Designing a minibinder for a Bacteroidales HU protein

The target is an HU family DNA-binding protein from Bacteroidales, one of the small proteins that help organize bacterial chromosomes. All structures and binding effects described here are computed predictions, not measurements.

Target sequence: MHKHQLENELATSAKLPLSTAVKAIDGLIRIMKEKLAEGEEISIRGFGTLSVVNREERKGRNPQTGEEKTIPAHRSVKFRPSKEFKETLNN

The starting binder has 90 residues, forming three helices and a tail: SEIERRLESLRRRILLNFMRLADAAEEKDFEEIDRIDRENNALFAEYFEALREAGASDEDRLDAMLAAIVWNEMTAAARKGDGSEFDLDF

Modelled complex:
Amino acid sequence: MHKHQLENELATSAKLPLSTAVKAIDGLIRIMKEKLAEGEEISIRGFGTLSVVNREERKGRNPQTGEEKTIPAHRSVKFRPSKEFKETLNN
Amino acid sequence: SEIERRLESLRRRILLNFMRLADAAEEKDFEEIDRIDRENNALFAEYFEALREAGASDEDRLDAMLAAIVWNEMTAAARKGDGSEFDLDF
Repeated sequence: MHKHQLENELATSAKLPLSTAVKAIDGLIRIMKEKLAEGEEISIRGFGTLSVVNREERKGRNPQTGEEKTIPAHRSVKFRPSKEFKETLNN
Repeated sequence: SEIERRLESLRRRILLNFMRLADAAEEKDFEEIDRIDRENNALFAEYFEALREAGASDEDRLDAMLAAIVWNEMTAAARKGDGSEFDLDF
């Protein structure tokens, strides 16, 4: 669902002016990004958990030249589905 | 109930697409990223419709909105393809 559709959904369900809903959604996204950058996790009931993970330095190969190169360590955001969902996959 | 089974089915399909997005992003398969995004946006729209039909609580609606926000941010990051799974640049 696109951001504008979410803003409309919030405004309708909470009976807010659209401009207020836009500010609320923007603020929520900003807070989520700040907390993730600080190393915190975000848990969404029924869906899963969003977290920052560290990816280690590794060797890669340039597919154009065949040259070996080092891919530097970096941070990534990972979504882990809920335990209930993972259990349905292992049926 | 039928509506509860539909909600569970939609949630499972949404979550499968989170896993598919991660794979497509790793492969830098931007066409697949676009296909998954279109599919998941449609599934989220159906999920919100089903929540309304079920008379879902505000808490359930908030969980769905948060999941949709996460989806939008993860697809934006996947499209950039810069080695980050979540692009913090707005």

The site includes hydrophobic target residues from helices (Leu6, Leu28, Ile29, Met32, Phe85) and strands (Ile44, Phe47, Leu50, Val77, Phe79), along with the charged Glu9, Lys33, Arg45 and Arg55. Each candidate makes substitutions in the best binder so far, the incumbent, and is compared with it.

What does changing isoleucine 14 to methionine and methionine 74 to proline do to the predicted strength of the complex? Binder Ile14, in helix 1, grazes target Phe47, while Met74, in helix 3, rests on target Phe79.

Prediction: It weakens it greatly, and no reliable binding pose emerges. Proline lacks the backbone hydrogen that a helix needs, so a disrupted helix 3 is the likelier cause.

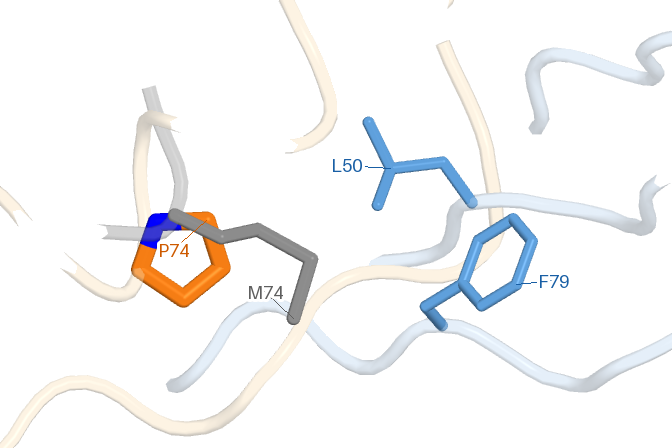
Methionine 74 (gray) to proline (orange), overlaid on the incumbent's pose, with target Leu50 and Phe79 in blue. Throughout, dashed lines are the polar contacts of just the one model drawn; some don't hold up in repeat predictions, and the text doesn't count them.

Is modelled binding preserved, improved or reduced after changing glutamate 73 to glutamine and glutamate 85 to glutamine? These residues, in helix 3 and the tail, form salt bridges with target Lys33 and Arg55 respectively.

Prediction: Preserved, and the incumbent stays. Binder Gln73 hydrogen-bonds to target Lys33, Gln85 finds no lasting partner, and the bridge from binder Arg52 to target Glu9 disappears. These charge pairs seem dispensable, perhaps because water competes for them.

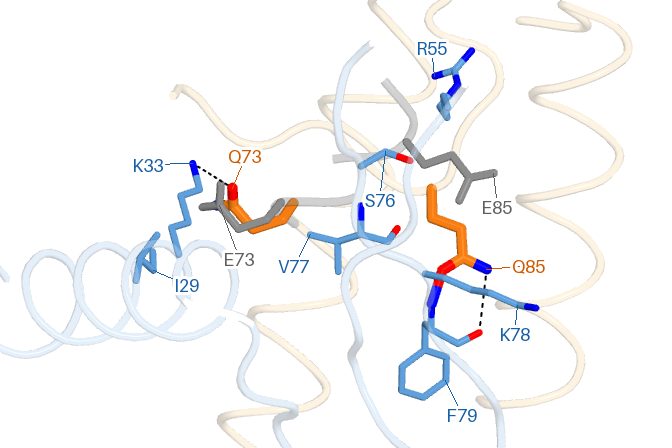
Glutamates 73 and 85 to glutamine, with target residues including Lys33, Arg55 and Val77.

Would changing aspartate 63 to asparagine and glutamate 85 to leucine be expected to make binding weaker or stronger? Binder Asp63, in helix 3, pairs with target Arg45, while Glu85 bridges to target Arg55 and touches Val77.

Prediction: Probably neither, so the incumbent is kept. Binder Asn63 lies against target Ile44 and Arg45 and hydrogen-bonds to the arginine's backbone, which may offset the lost charge. Binder Leu85 still touches target Val77.

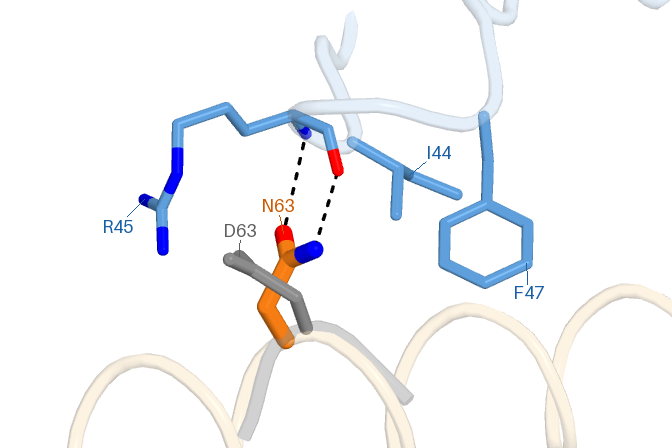
Aspartate 63 to asparagine, with target Ile44, Arg45 and Phe47.

Is the target predicted to be held more firmly after changing leucine 15 to valine and phenylalanine 86 to leucine? Binder Leu15, in helix 1, sits among target Phe47, Phe79 and Phe85, and the tail's Phe86 leans on target Val77.

Prediction: No, about as firmly, and neither substitution is kept. Binder Val15 retains those aromatic neighbors and adds target Pro81, while Leu86 only brushes target Ser76 and Val77. Smaller hydrophobic residues may suffice, or a gain may cancel a loss.

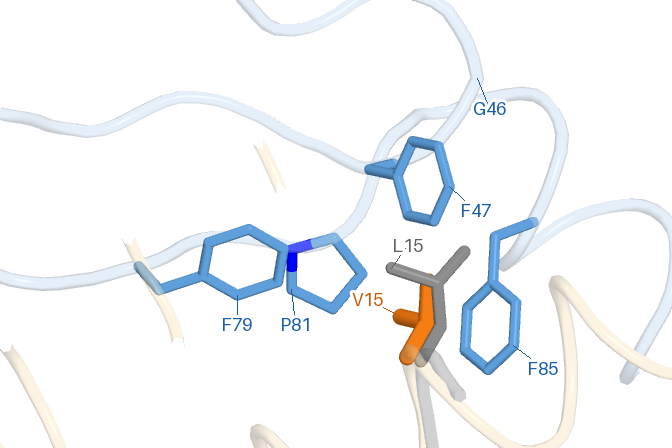
Leucine 15 to valine, with target Gly46, Phe47, Phe79, Pro81 and Phe85.

Is changing aspartate 63 to asparagine and phenylalanine 86 to methionine expected to give the target a stronger partner? The original residues meet target Arg45 and Val77 respectively.

Prediction: No, an equivalent one, so the incumbent remains. Binder Asn63 again bonds to the backbone of target Arg45, though binder Asp60 loses its bridge to that residue. Binder Met86 touches target Val77 and pairs with it backbone to backbone, suggesting that the ring is optional.

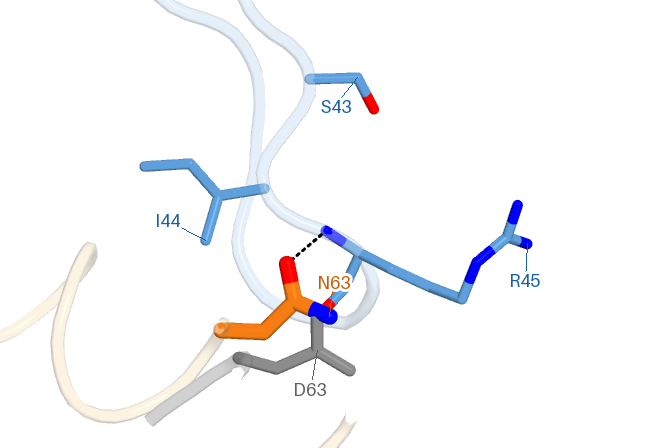
Aspartate 63 to asparagine, with target Ser43, Ile44 and Arg45.

What happens to the complex on changing arginine 11 to asparagine and phenylalanine 18 to asparagine? In the binder's helix 1, Arg11 lies across target Gly46 and Phe47, and Phe18 meets target Phe79.

Prediction: It becomes much weaker. Binder Asn11 hydrogen-bonds to the backbone of target Gly46 and Asn18 still reaches target Phe79, but binder Tyr47 leaves target Phe47. Short polar side chains probably cover this aromatic surface poorly.

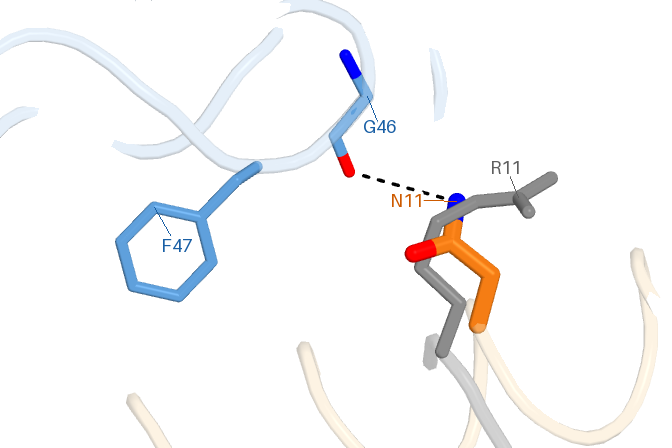
Arginine 11 to asparagine, with target Gly46 and Phe47.

Is computed binding preserved, improved or reduced by changing phenylalanine 44 to tyrosine and phenylalanine 86 to tyrosine? Binder Phe44, in helix 2, touches target Met1, and Phe86 touches target Val77.

Prediction: Reduced. Binder Tyr44 stays on target Met1, but Tyr86 moves to target Ile71 and hydrogen-bonds to target Lys69. The hydroxyl may draw the tail from its hydrophobic seat, although either substitution could be responsible.

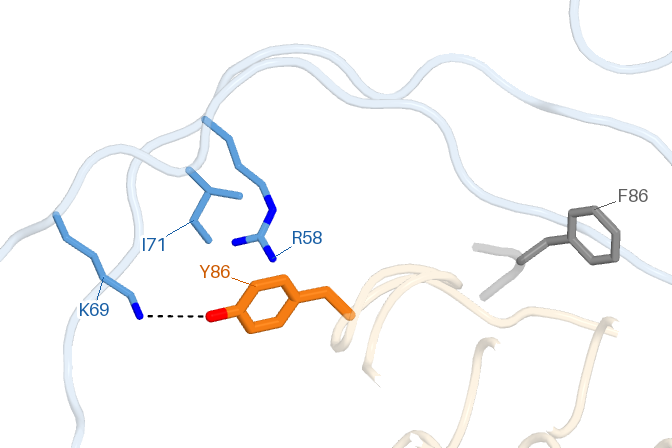
Phenylalanine 86 to tyrosine, with the incumbent overlaid on the new pose near target Arg58, Lys69 and Ile71.

Would changing leucine 15 to serine and alanine 67 to phenylalanine be expected to give weaker or stronger binding? Binder Leu15 contacts target Phe47, Phe79 and Phe85, and Ala67, in helix 3, also meets target Phe47.

Prediction: Much weaker, most likely. Binder Ser15 keeps only target Phe85, while Phe67 reaches target Ile44, Phe47 and Phe79. Serine probably leaves the aromatic cluster underfilled, and the new ring may crowd the interface despite its added contacts.

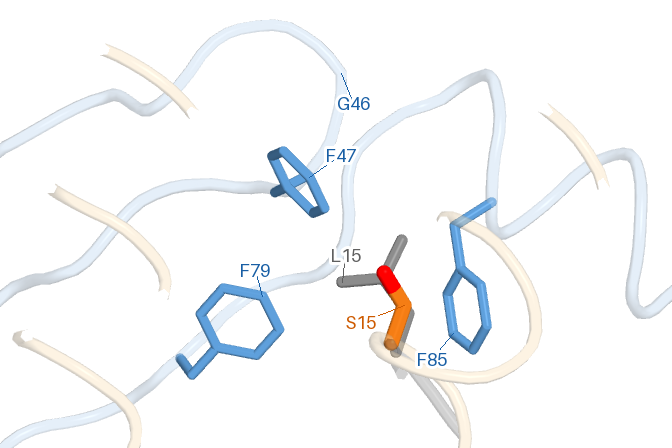
Leucine 15 to serine, with target Gly46, Phe47, Phe79 and Phe85.

Is changing phenylalanine 44 to glycine and aspartate 82 to glutamate predicted to leave the target bound more firmly? Binder Phe44 rests on target Met1, while the loop residue Asp82 has no stable target contact.

Prediction: Yes, more firmly, and this candidate becomes the incumbent. Binder Gly44 hardly reaches target Met1 and Glu82 remains unengaged, so their own contacts do not explain the gain. Removing the ring may let the binder settle differently: its Asp63, Ile69 and Leu88 now touch target Ile44, Leu6 and Arg75 respectively.

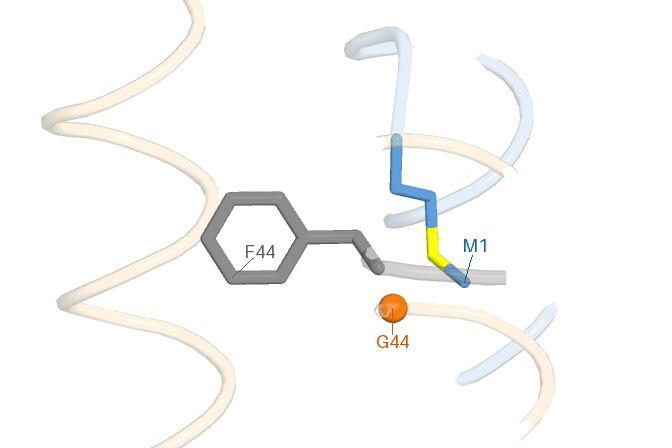
Phenylalanine 44 to glycine, with target Met1.

Is the target expected to get a stronger partner from changing arginine 12 to aspartate and valine 70 to isoleucine? Binder Arg12, in helix 1, lies on target Phe85, and Val70, in helix 3, fits against target Leu50 and Phe79.

Prediction: No, a weaker one. Both positions keep their partners and binder Ile70 adds target Ile44, but binder Leu15 loses target Phe79 and Ile69 loses target Leu6. The extra bulk may push neighbors away, though the charge reversal could also contribute.

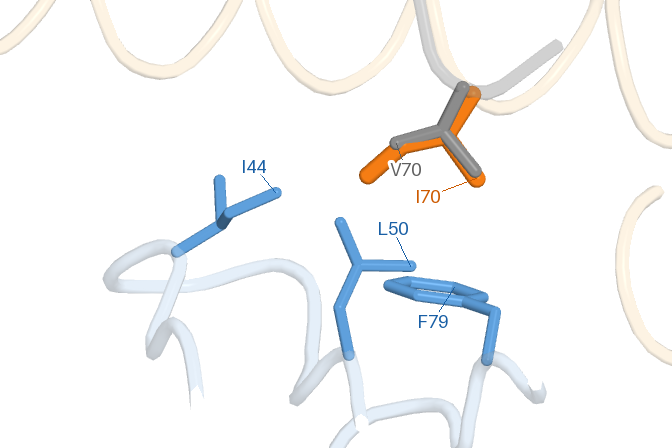
Valine 70 to isoleucine, with target Ile44, Leu50 and Phe79.

What does changing leucine 15 to valine and leucine 66 to methionine do to the complex? Binder Leu15 occupies the target's aromatic cluster, and Leu66, in helix 3, contacts target Leu28, Met32 and Ile44.

Prediction: It strengthens it, and both substitutions join the incumbent. Binder Met66 keeps the same partners. Binder Val15 gives up target Phe79, but binder Arg12, Ile14 and Phe18 gain target Thr88, Phe47 and Pro81 respectively. Valine may let helix 1 sit closer, and flexible methionine may fit its pocket better. Valine was earlier part of a neutral pair, and neither substitution can be credited alone.

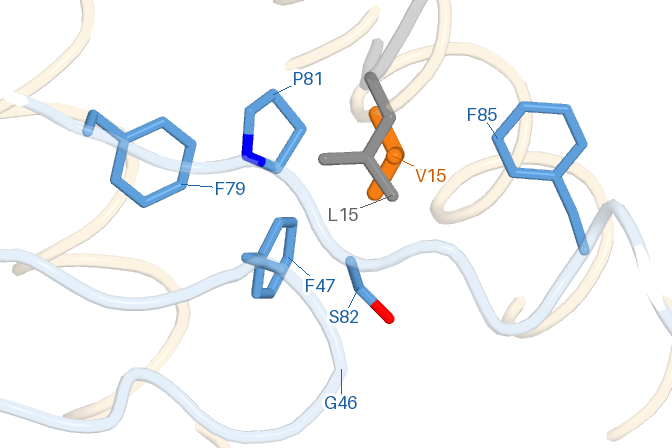
Leucine 15 to valine, with target residues including Phe47, Phe79, Pro81 and Phe85.

Is modelled binding preserved, improved or reduced on changing aspartate 87 to valine and leucine 88 to tyrosine? In the binder's tail, Asp87 skims target Val77, while Leu88 nestles among target Leu36, Ala37, Arg75 and Val77.

Prediction: Greatly reduced, and the pose shifts. Binder Val87 finds target Lys78, but Tyr88 holds no persistent contact. Tyrosine is plausibly too large or polar for the leucine's pocket, costing the tail an anchor.

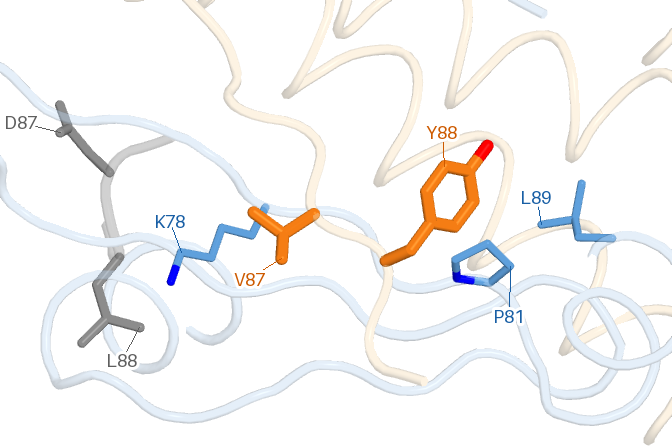
Aspartate 87 to valine and leucine 88 to tyrosine, with the incumbent overlaid on the new pose near target Lys78, Pro81 and Leu89.

Would computed binding be weaker or stronger after changing phenylalanine 48 to valine and isoleucine 69 to glutamate? Binder Phe48, in helix 2, covers target Met1, Leu6 and Glu9, and Ile69, in helix 3, meets target Leu6, Leu28, Ile29 and Met32.

Prediction: Far weaker, most likely, with no dependable pose. Burying a charge among hydrophobic residues is a probable cause, and losing the ring may add to it.

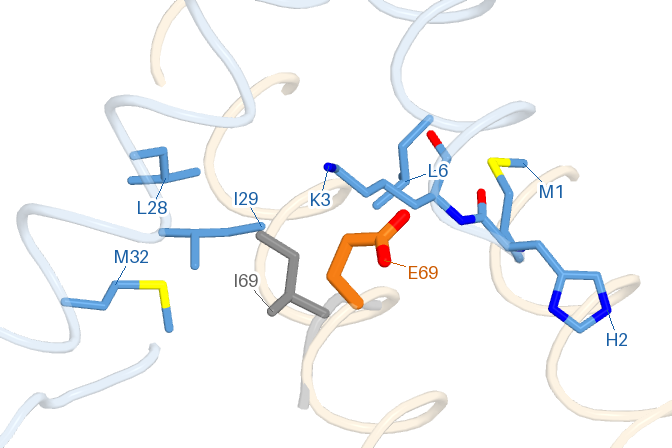
Isoleucine 69 to glutamate, overlaid on the incumbent's pose, with target residues including Leu6, Leu28, Ile29 and Met32.

Is the target predicted to be bound more firmly after changing aspartate 63 to threonine and phenylalanine 86 to tryptophan? Binder Asp63 now touches target Ile44 and engages both the side chain and backbone of target Arg45. Binder Phe86 rests on target Leu50 and Val77, pairing with the latter's backbone.

Prediction: No, much less firmly. Binder Thr63 contacts only target Phe47, and Trp86 merely grazes target Ser76 and Val77. Unlike asparagine, threonine offers no hydrogen bond here to replace the salt bridge, and tryptophan may be too bulky. Either could explain the loss.

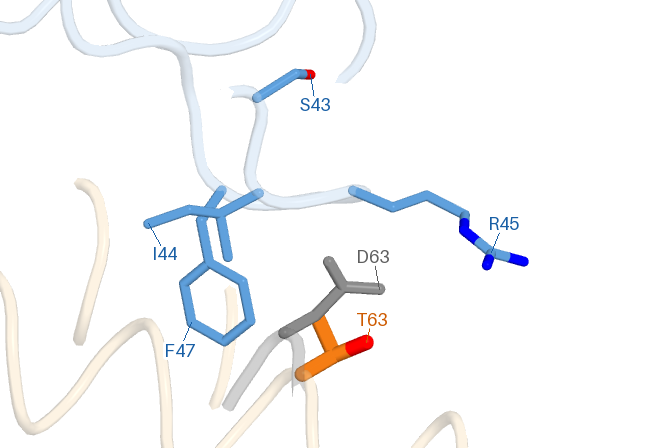
Aspartate 63 to threonine, with target Ser43, Ile44, Arg45 and Phe47.

Is changing phenylalanine 48 to methionine and valine 70 to proline expected to make a stronger partner for the target? Binder Phe48 contacts target Met1, Leu6 and Glu9, and Val70 contacts target Leu50 and Phe79.

Prediction: No, a far weaker one that cannot be placed on the target with confidence. Proline probably distorts helix 3, obscuring any effect of the methionine.

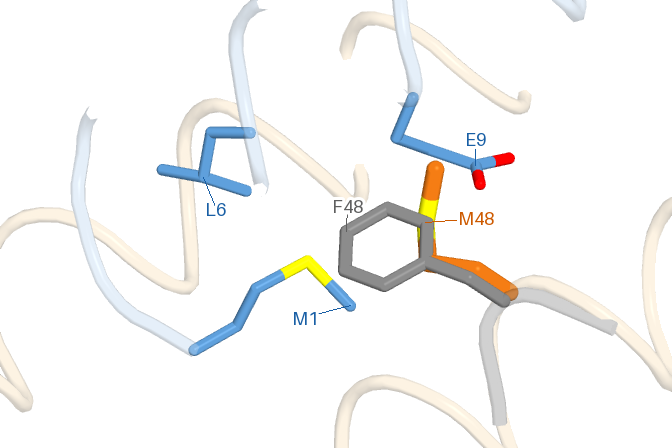
Phenylalanine 48 to methionine, overlaid on the incumbent's pose, with target Met1, Leu6 and Glu9.

What does changing glutamate 59 to aspartate and aspartate 87 to tryptophan do to the modelled strength of the complex? Binder Glu59, in helix 3, only brushes target Arg45, as the tail's Asp87 does target Val77.

Prediction: It weakens it. Binder Asp59 remains marginal, while Trp87 lies on target Pro72 and His74 and hydrogen-bonds to the histidine. Losses elsewhere may outweigh this: binder Phe18 leaves target Pro81, and Asp63 loses target Ile44 and the backbone of target Arg45.

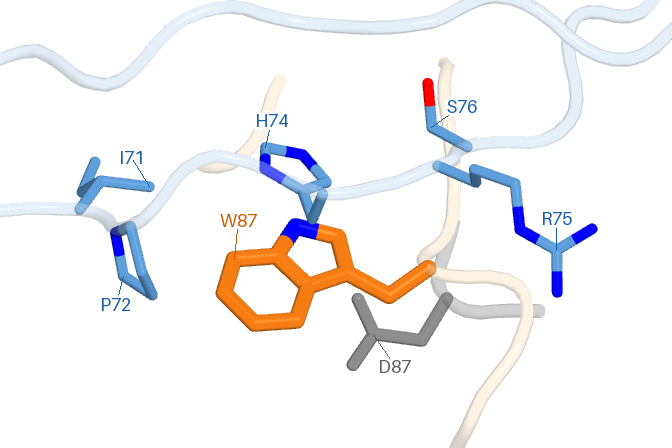
Aspartate 87 to tryptophan, with target Ile71, Pro72, His74, Arg75 and Ser76.

The best design overall carries leucine 15 to valine, phenylalanine 44 to glycine, leucine 66 to methionine and aspartate 82 to glutamate. It is predicted to bind better than the starting design, through a confidently modelled interface.

Its sequence: SEIERRLESLRRRIVLNFMRLADAAEEKDFEEIDRIDRENNALGAEYFEALREAGASDEDRLDAMMAAIVWNEMTAAARKGEGSEFDLDF

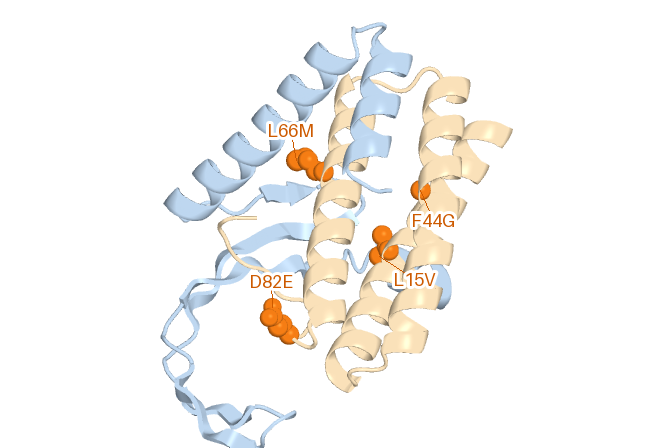
The whole final complex, with the target pale blue, the binder pale orange and the side chains that differ from the start as orange spheres.

What does this target want from a binder? Substitutions came in pairs, so single-position preferences are inferences, but the predictions favor well-fitted hydrophobic coverage. In the binder's helix 1, Val15, Phe18 and the long Arg11 side chain cover target Phe47, Phe79 and Phe85. In helix 3, Met66, Ile69 and Val70 fill the surface around target Leu28, Met32 and Leu50, beside a small Ala67. Helix 2 places Phe48 on target Leu6 and needs no ring at position 44. In the tail, the predictions favor leucine at 88 and accept phenylalanine, leucine or methionine at 86. Binder position 63 suits aspartate or asparagine, both able to bond to the backbone of target Arg45, while salt bridges from binder positions 73 and 85 appear optional.

The predictions disfavor proline in helix 3, a charge at binder position 69, short polar residues at 11, 15 and 18, and added bulk at 67, 70 and 86 through 88, even when the larger side chain makes new contacts.